The target is an Enkurin domain-containing protein from Stentor coeruleus.

Target sequence: MNSRNREVKTFSNIPATRSSINRLETEVKKLRKELDSLIALKIYKPDEVRNTDAHAIEELRHLIETKESTILQLKLML

Starting nanobody, numbered sequentially along the chain: QVQLVESGGGLVQVGGSLRLSCVVSGSVSVLAVMGWYRQAPGKRREMVADIFLGGTTNYAGSVKGRFTISRDNAKKTSYLQMNNVKPEDTGVYYCRLLSSGNYWGQGTQVTVSS

Structure prediction before any mutation:
Amino acid sequence: MNSRNREVKTFSNIPATRSSINRLETEVKKLRKELDSLIALKIYKPDEVRNTDAHAIEELRHLIETKESTILQLKLML
Amino acid sequence: QVQLVESGGGLVQVGGSLRLSCVVSGSVSVLAVMGWYRQAPGKRREMVADIFLGGTTNYAGSVKGRFTISRDNAKKTSYLQMNNVKPEDTGVYYCRLLSSGNYWGQGTQVTVSS
């Protein structure tokens, strides 16, 4: 019972952790493209920047940093 | 106060390679776009390459396929790898930073010997 439960828990944790890392890495790639699109808008077309865009660069930076920190923590579990 | 310091310039033979570096120092919270510009004597300063915080790059047509811009955000550094250099690449190369302000380095001379 104990060794069977430990082996099942071990196998379940590793695949789930790898899947979460892959999902987060995909999300980070998309967020980096969005970040650069907003940077380009702010720098080259500042008159077209909307109120919803004005804070988004810092919010995207923070979100990316948080996701990258989570990825690093998950990689330590592997 | 923000300072940009270029290094790596000098004399290079036609067809050769050279790597320029630009280190940003001072209080800057976001390095939104880092870039390289150049100016030959008697000509206007022209864009060579830039790289956005998320990794997007842009190049002048005259350097595409020969030059590569990169950045190391942890070191606050951009790099310009110059390959297969031509006499037309001779000039003063300036690092540029676009963030909360627009900042320039002092320039580093690149001379391509024929």

All structures and outcomes below are computed, and none has been confirmed by experiment.

The first candidate pairs V30Q in CDR1 with D50V in CDR2 and is predicted to bind less well than the starting design, the initial reference. Binder V30 originally grazes target E58, and binder D50 grazes target Y44. The candidate cannot be placed reliably on the target, and these marginal contacts do not reveal which mutation is responsible.

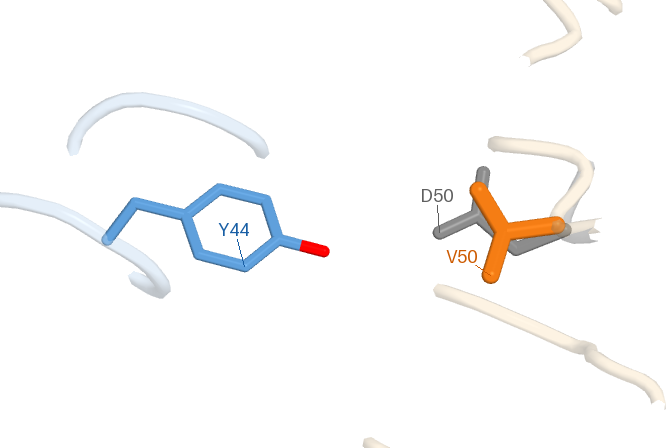
D50V near target Y44, with the candidate laid onto the reference pose and, as in all close-ups, the old side chain gray, the new one orange and target residues blue. Each close-up shows one of several predicted models, with close polar atoms joined by dashes; the text follows the consensus of the predictions, so the two can differ.

The L53H change in CDR2 severely hurts predicted binding. Binder L53 rests against target L35 and R61, whereas the histidine candidate has no dependable pose. A polar ring is probably a poor substitute for leucine between a hydrophobic side chain and an arginine.

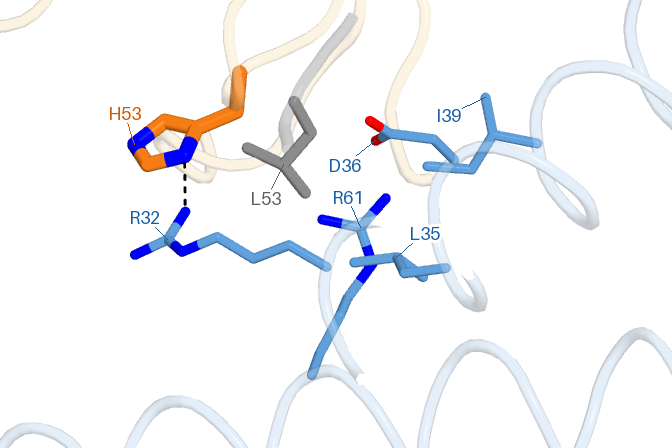
L53H with target R32, L35, D36, I39 and R61.

T56F, also in CDR2, is expected to yield a looser binder. Binder T56 lies against target D36 and hydrogen-bonds to it through both backbone and side chain. Phenylalanine removes the hydroxyl and adds bulk beside a carboxylate, which may explain why the model finds no convincing placement.

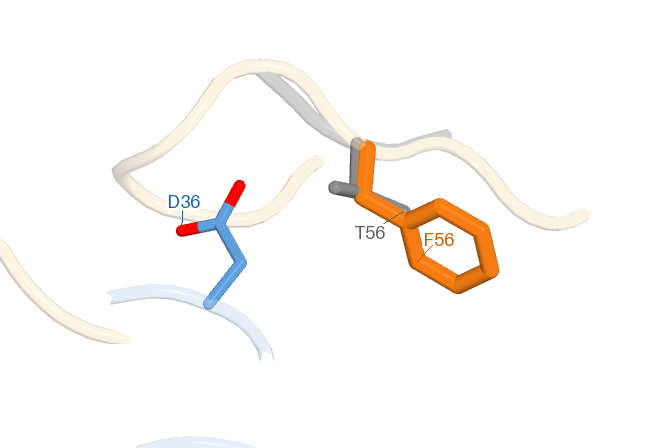
T56F beside target D36, with the candidate laid onto the reference pose.

In the model, S99F in CDR3 leaves the binder better at binding the target. Serine makes no consistent contact, while phenylalanine reaches target I39, K42 and I43, plausibly covering a nonpolar patch formed by the isoleucines and the lysine's hydrocarbon stem. Binder D50 also gains a hydrogen bond to target Y44, and the G54 backbone gains one to target K33. Binder L53 trades target L35 and R61 for R32. This candidate becomes the reference.

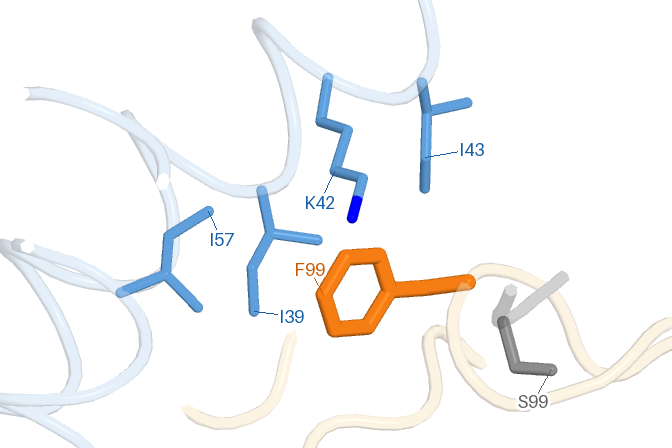
S99F with target I39, K42, I43 and I57.

F52Y in CDR2 makes the binder far inferior to the reference in predicted binding. Binder F52 sits on target D36, I39 and A40. With tyrosine, the nanobody docks differently, and the new ring hydrogen-bonds to the backbone of target T52 and meets target H55, A56 and E59. The original site seems to have little tolerance for an added hydroxyl.

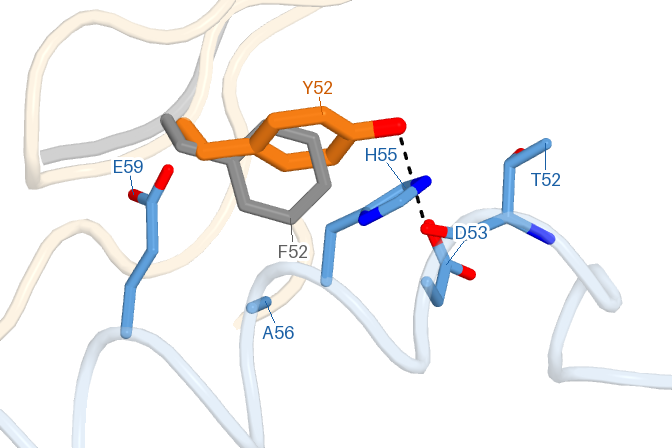
F52Y with target T52, H55, A56 and E59, the reference binder laid onto the new pose.

Together, L53D and F99L greatly hurt modelled binding. At binder position 53, packing against target R32 becomes a salt bridge. L99 keeps no stable hold on the I39, K42 and I43 patch, and the binder's G54 backbone loses its bond to target K33. The salt bridge evidently does not compensate, perhaps because the aspartate also brings negative charge near target D36.

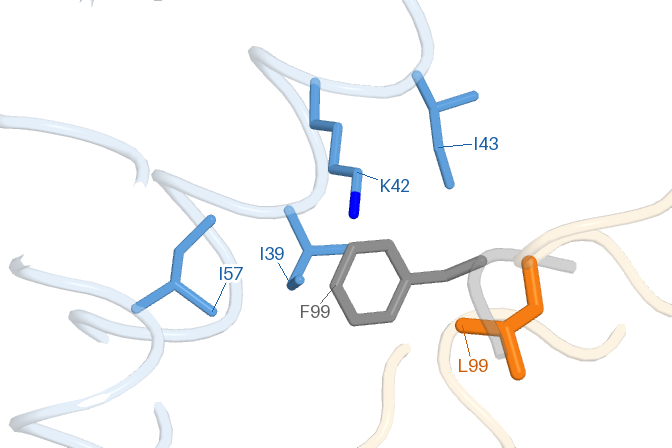
F99L with target I39, K42, I43 and I57.

F99L alone yields a binder predicted to be looser than the reference. Leucine retains target I39 but gives up K42 and I43, although binder F52 now touches I43. In this setting the smaller side chain appears to cover too little of the patch. The loss is milder than in the preceding candidate, suggesting that L53D adds a penalty of its own.

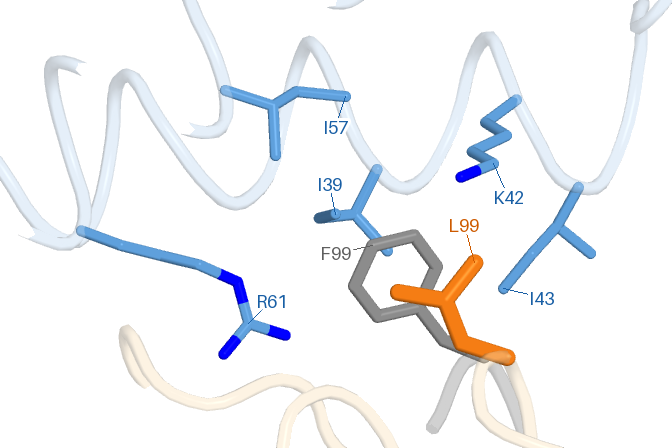
F99L with target I39, K42, I43, I57 and R61.

In the model, L31N in CDR1 leaves the binder worse at binding. Binder L31 leans on target I39 and R61 in the reference, but asparagine makes no lasting contact. The two side chains are similar in size, so the loss of hydrophobic character is the likely cause.

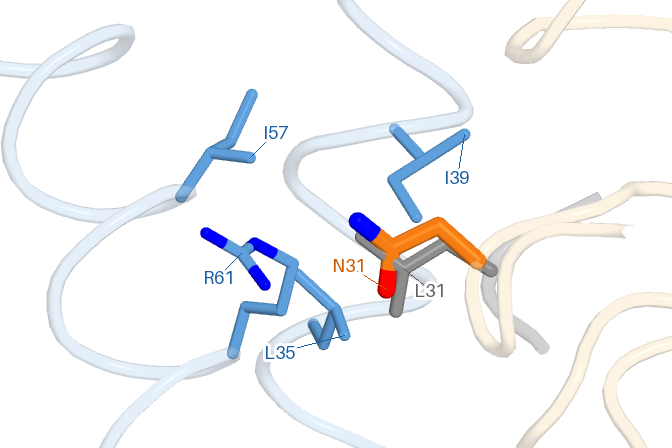
L31N with target L35, I39, I57 and R61.

F52Y with G54L gives a candidate whose predicted binding falls far below that of the reference. Binder F52 on target D36, I39 and A40, and the G54 backbone bonds to target K33 and D36, give way to another docking mode. Binder Y52 bonds to the backbone of target T52 and touches H55 and E59, while binder L54 contacts E59 by packing and a backbone hydrogen bond. F52Y alone causes a similar relocation, so little can be concluded about G54L.

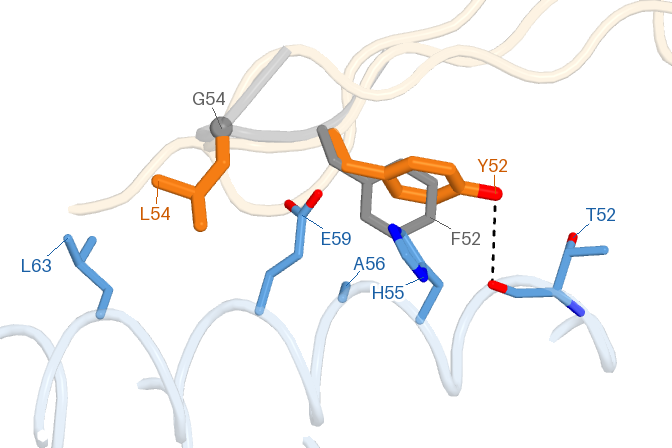
F52Y and G54L with target T52, H55, A56, E59 and L63, the reference binder laid onto the new pose.

The combination of G54H and L98S strongly hurts computed binding. Binder H54 lies against target R32 and D36, keeping the backbone bond to D36 but not the one to K33. In CDR3, position 98 only brushes target I43 as either leucine or serine. Binder F52 and N58 gain packing and a hydrogen bond, respectively, with target Y44. Histidine may strain a turn suited to glycine, but the contacts neither explain so large a loss nor separate the mutations.

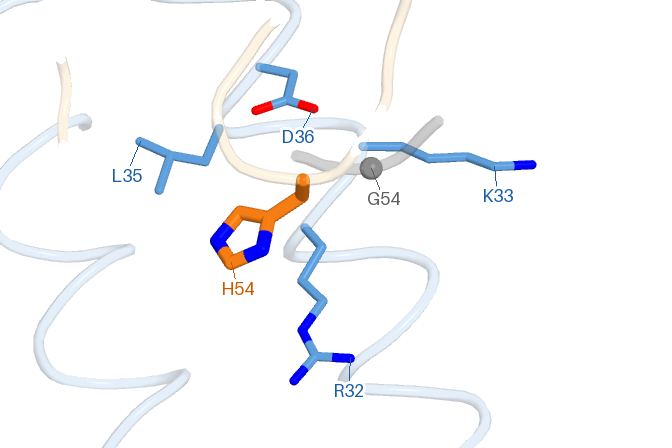
G54H with target R32, K33, L35 and D36.

F52I is predicted to yield a much looser binder. The nanobody again adopts another pose, with binder I52 on target H55 and A56 instead of D36, I39 and A40. Since both tyrosine and isoleucine abandon this site, it probably needs a side chain that is at once flat and nonpolar.

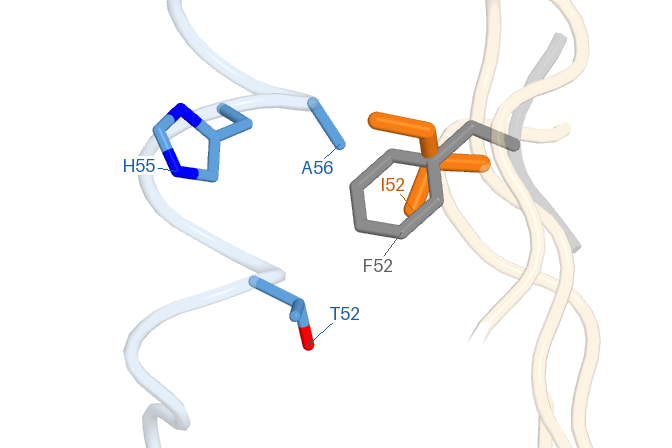
F52I with target T52, H55 and A56, the reference binder laid onto the new pose.

In the model, D50G leaves the binder much worse at binding. Glycine cannot make the hydrogen bond from binder D50 to target Y44, and no trustworthy pose emerges. The earlier candidate containing D50V also lacks one, so the aspartate may support the local binder structure as well as contacting the target.

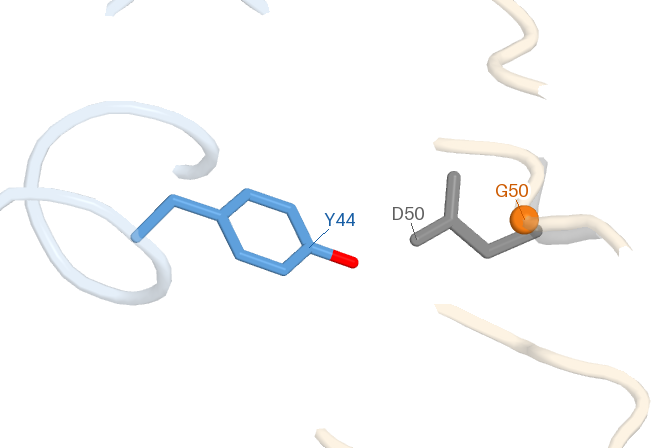
D50G near target Y44, with the candidate laid onto the reference pose.

L98K with F99L makes the binder superior to the reference in predicted binding. Binder K98 rests on target I43, which L98 only skims, presumably using its long hydrocarbon stem. L99 holds target I39 and K42 but lacks the phenylalanine's contact with I43. Binder L31 gains target L35, while binder F52 packs against target Y44 and N58 hydrogen-bonds to it. Because F99L alone is unfavorable on the same reference, the gain points to K98, at least alongside L99. Both mutations are carried forward.

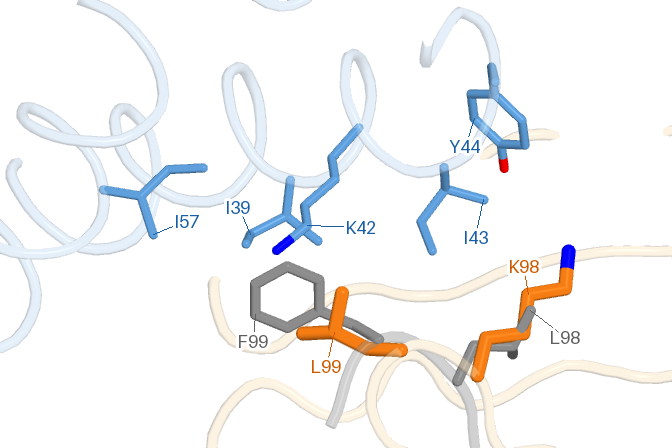
L98K and F99L with target I39, K42, I43, Y44 and I57.

The paired L53Q and G54D changes sharply hurt predicted binding. In the reference, binder L53 lies against target R32 and bonds to D36 through its backbone, and the G54 backbone bonds to target K33 and D36. The candidate has no reliable pose. Losing the leucine and placing a carboxylate near target D36 are both plausible causes.

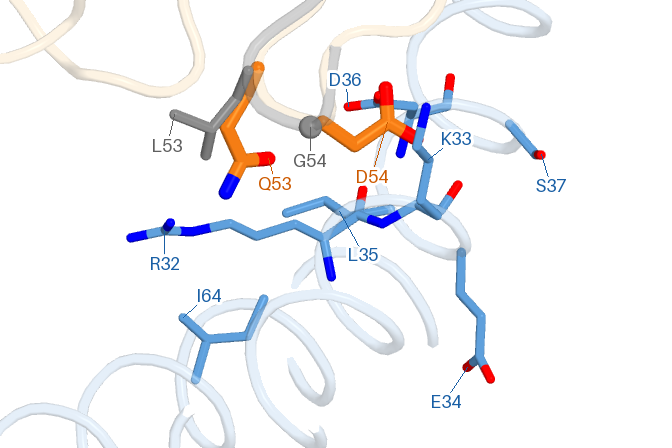
L53Q and G54D with target R32, K33, L35 and D36, the candidate laid onto the reference pose.

V33L in CDR1 is expected to yield a tighter binder. Its own contacts remain faint, moving from target I39 and I43 to I43 and Y44. The clearer change is at binder L31, which leaves target L35 for I39, K42 and I57. Meanwhile, target Y44 loses its hydrogen bond with binder D50 and its packing with binder F52. The benefit may therefore be indirect, through a better seating of CDR1. This candidate becomes the reference.

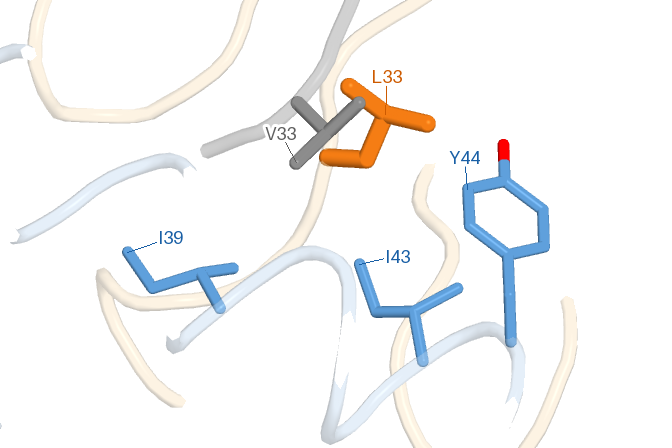
V33L with target I39, I43 and Y44.

In the model, G54A leaves the binder worse at binding. The binder's G54 backbone bonds to target R32 and D36, whereas alanine keeps only the D36 bond and touches target K33. The pose shifts, taking binder L31 from target I39, K42 and I57 to R61 and I64, and binder S29 gains a hydrogen bond to target E65. Even a methyl group seems enough to disturb this turn.

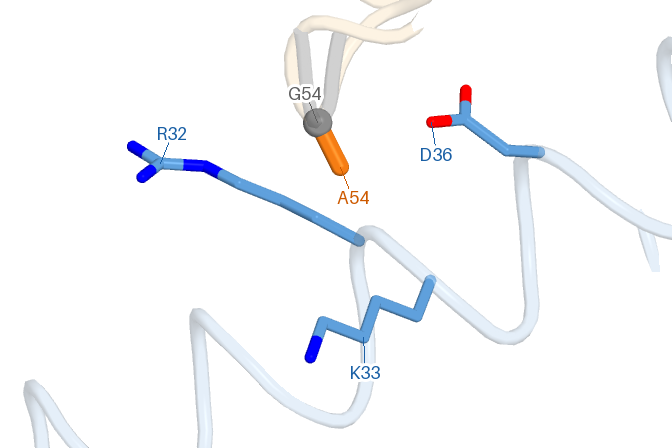
G54A with target R32, K33 and D36, the reference binder laid onto the new pose.

The best design carries V33L, L98K and S99L relative to the start. It has a confidently modelled interface and is predicted to bind far better than the starting nanobody.

Final sequence: QVQLVESGGGLVQVGGSLRLSCVVSGSVSVLALMGWYRQAPGKRREMVADIFLGGTTNYAGSVKGRFTISRDNAKKTSYLQMNNVKPEDTGVYYCRLKLSGNYWGQGTQVTVSS

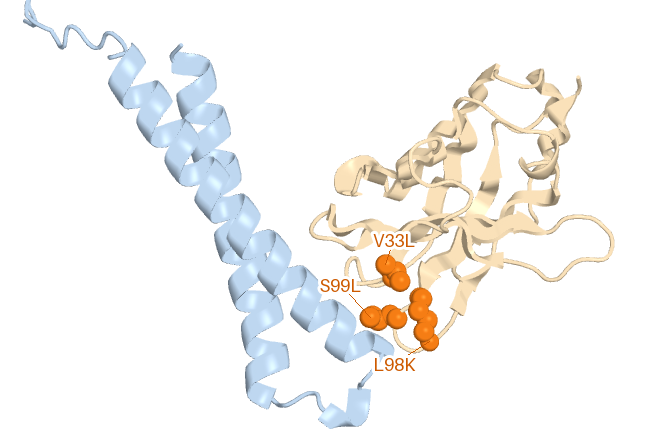
The whole final complex, with the target pale blue, the binder pale orange and the side chains that differ from the start as orange spheres.

The predictions favor a binder that surrounds target D36 with hydrogen bonds and covers the adjacent helical surface with nonpolar groups. CDR2 supplies the bonds through the backbones of G54, G55 and T56 and the T56 hydroxyl, with glycine preferred at position 54. Binder position 52 favors phenylalanine against target D36, I39 and A40, and position 53 favors leucine against target L35, I39 and R61. In CDR1, leucine at 31 covers target I39, K42 and I57, apparently helped by leucine at 33. In CDR3, target K42 and I43 are best served by K98 with L99, although phenylalanine is preferred at 99 when 98 is leucine.

The same predictions argue against polar replacements at binder positions 31 and 53, tyrosine or isoleucine at 52, a side chain at 54, phenylalanine at 56, and removal of D50, even though its bond to target Y44 is absent from the best design. A new salt bridge or hydrogen bond is not by itself a sign of better predicted binding, particularly when hydrophobic packing is lost.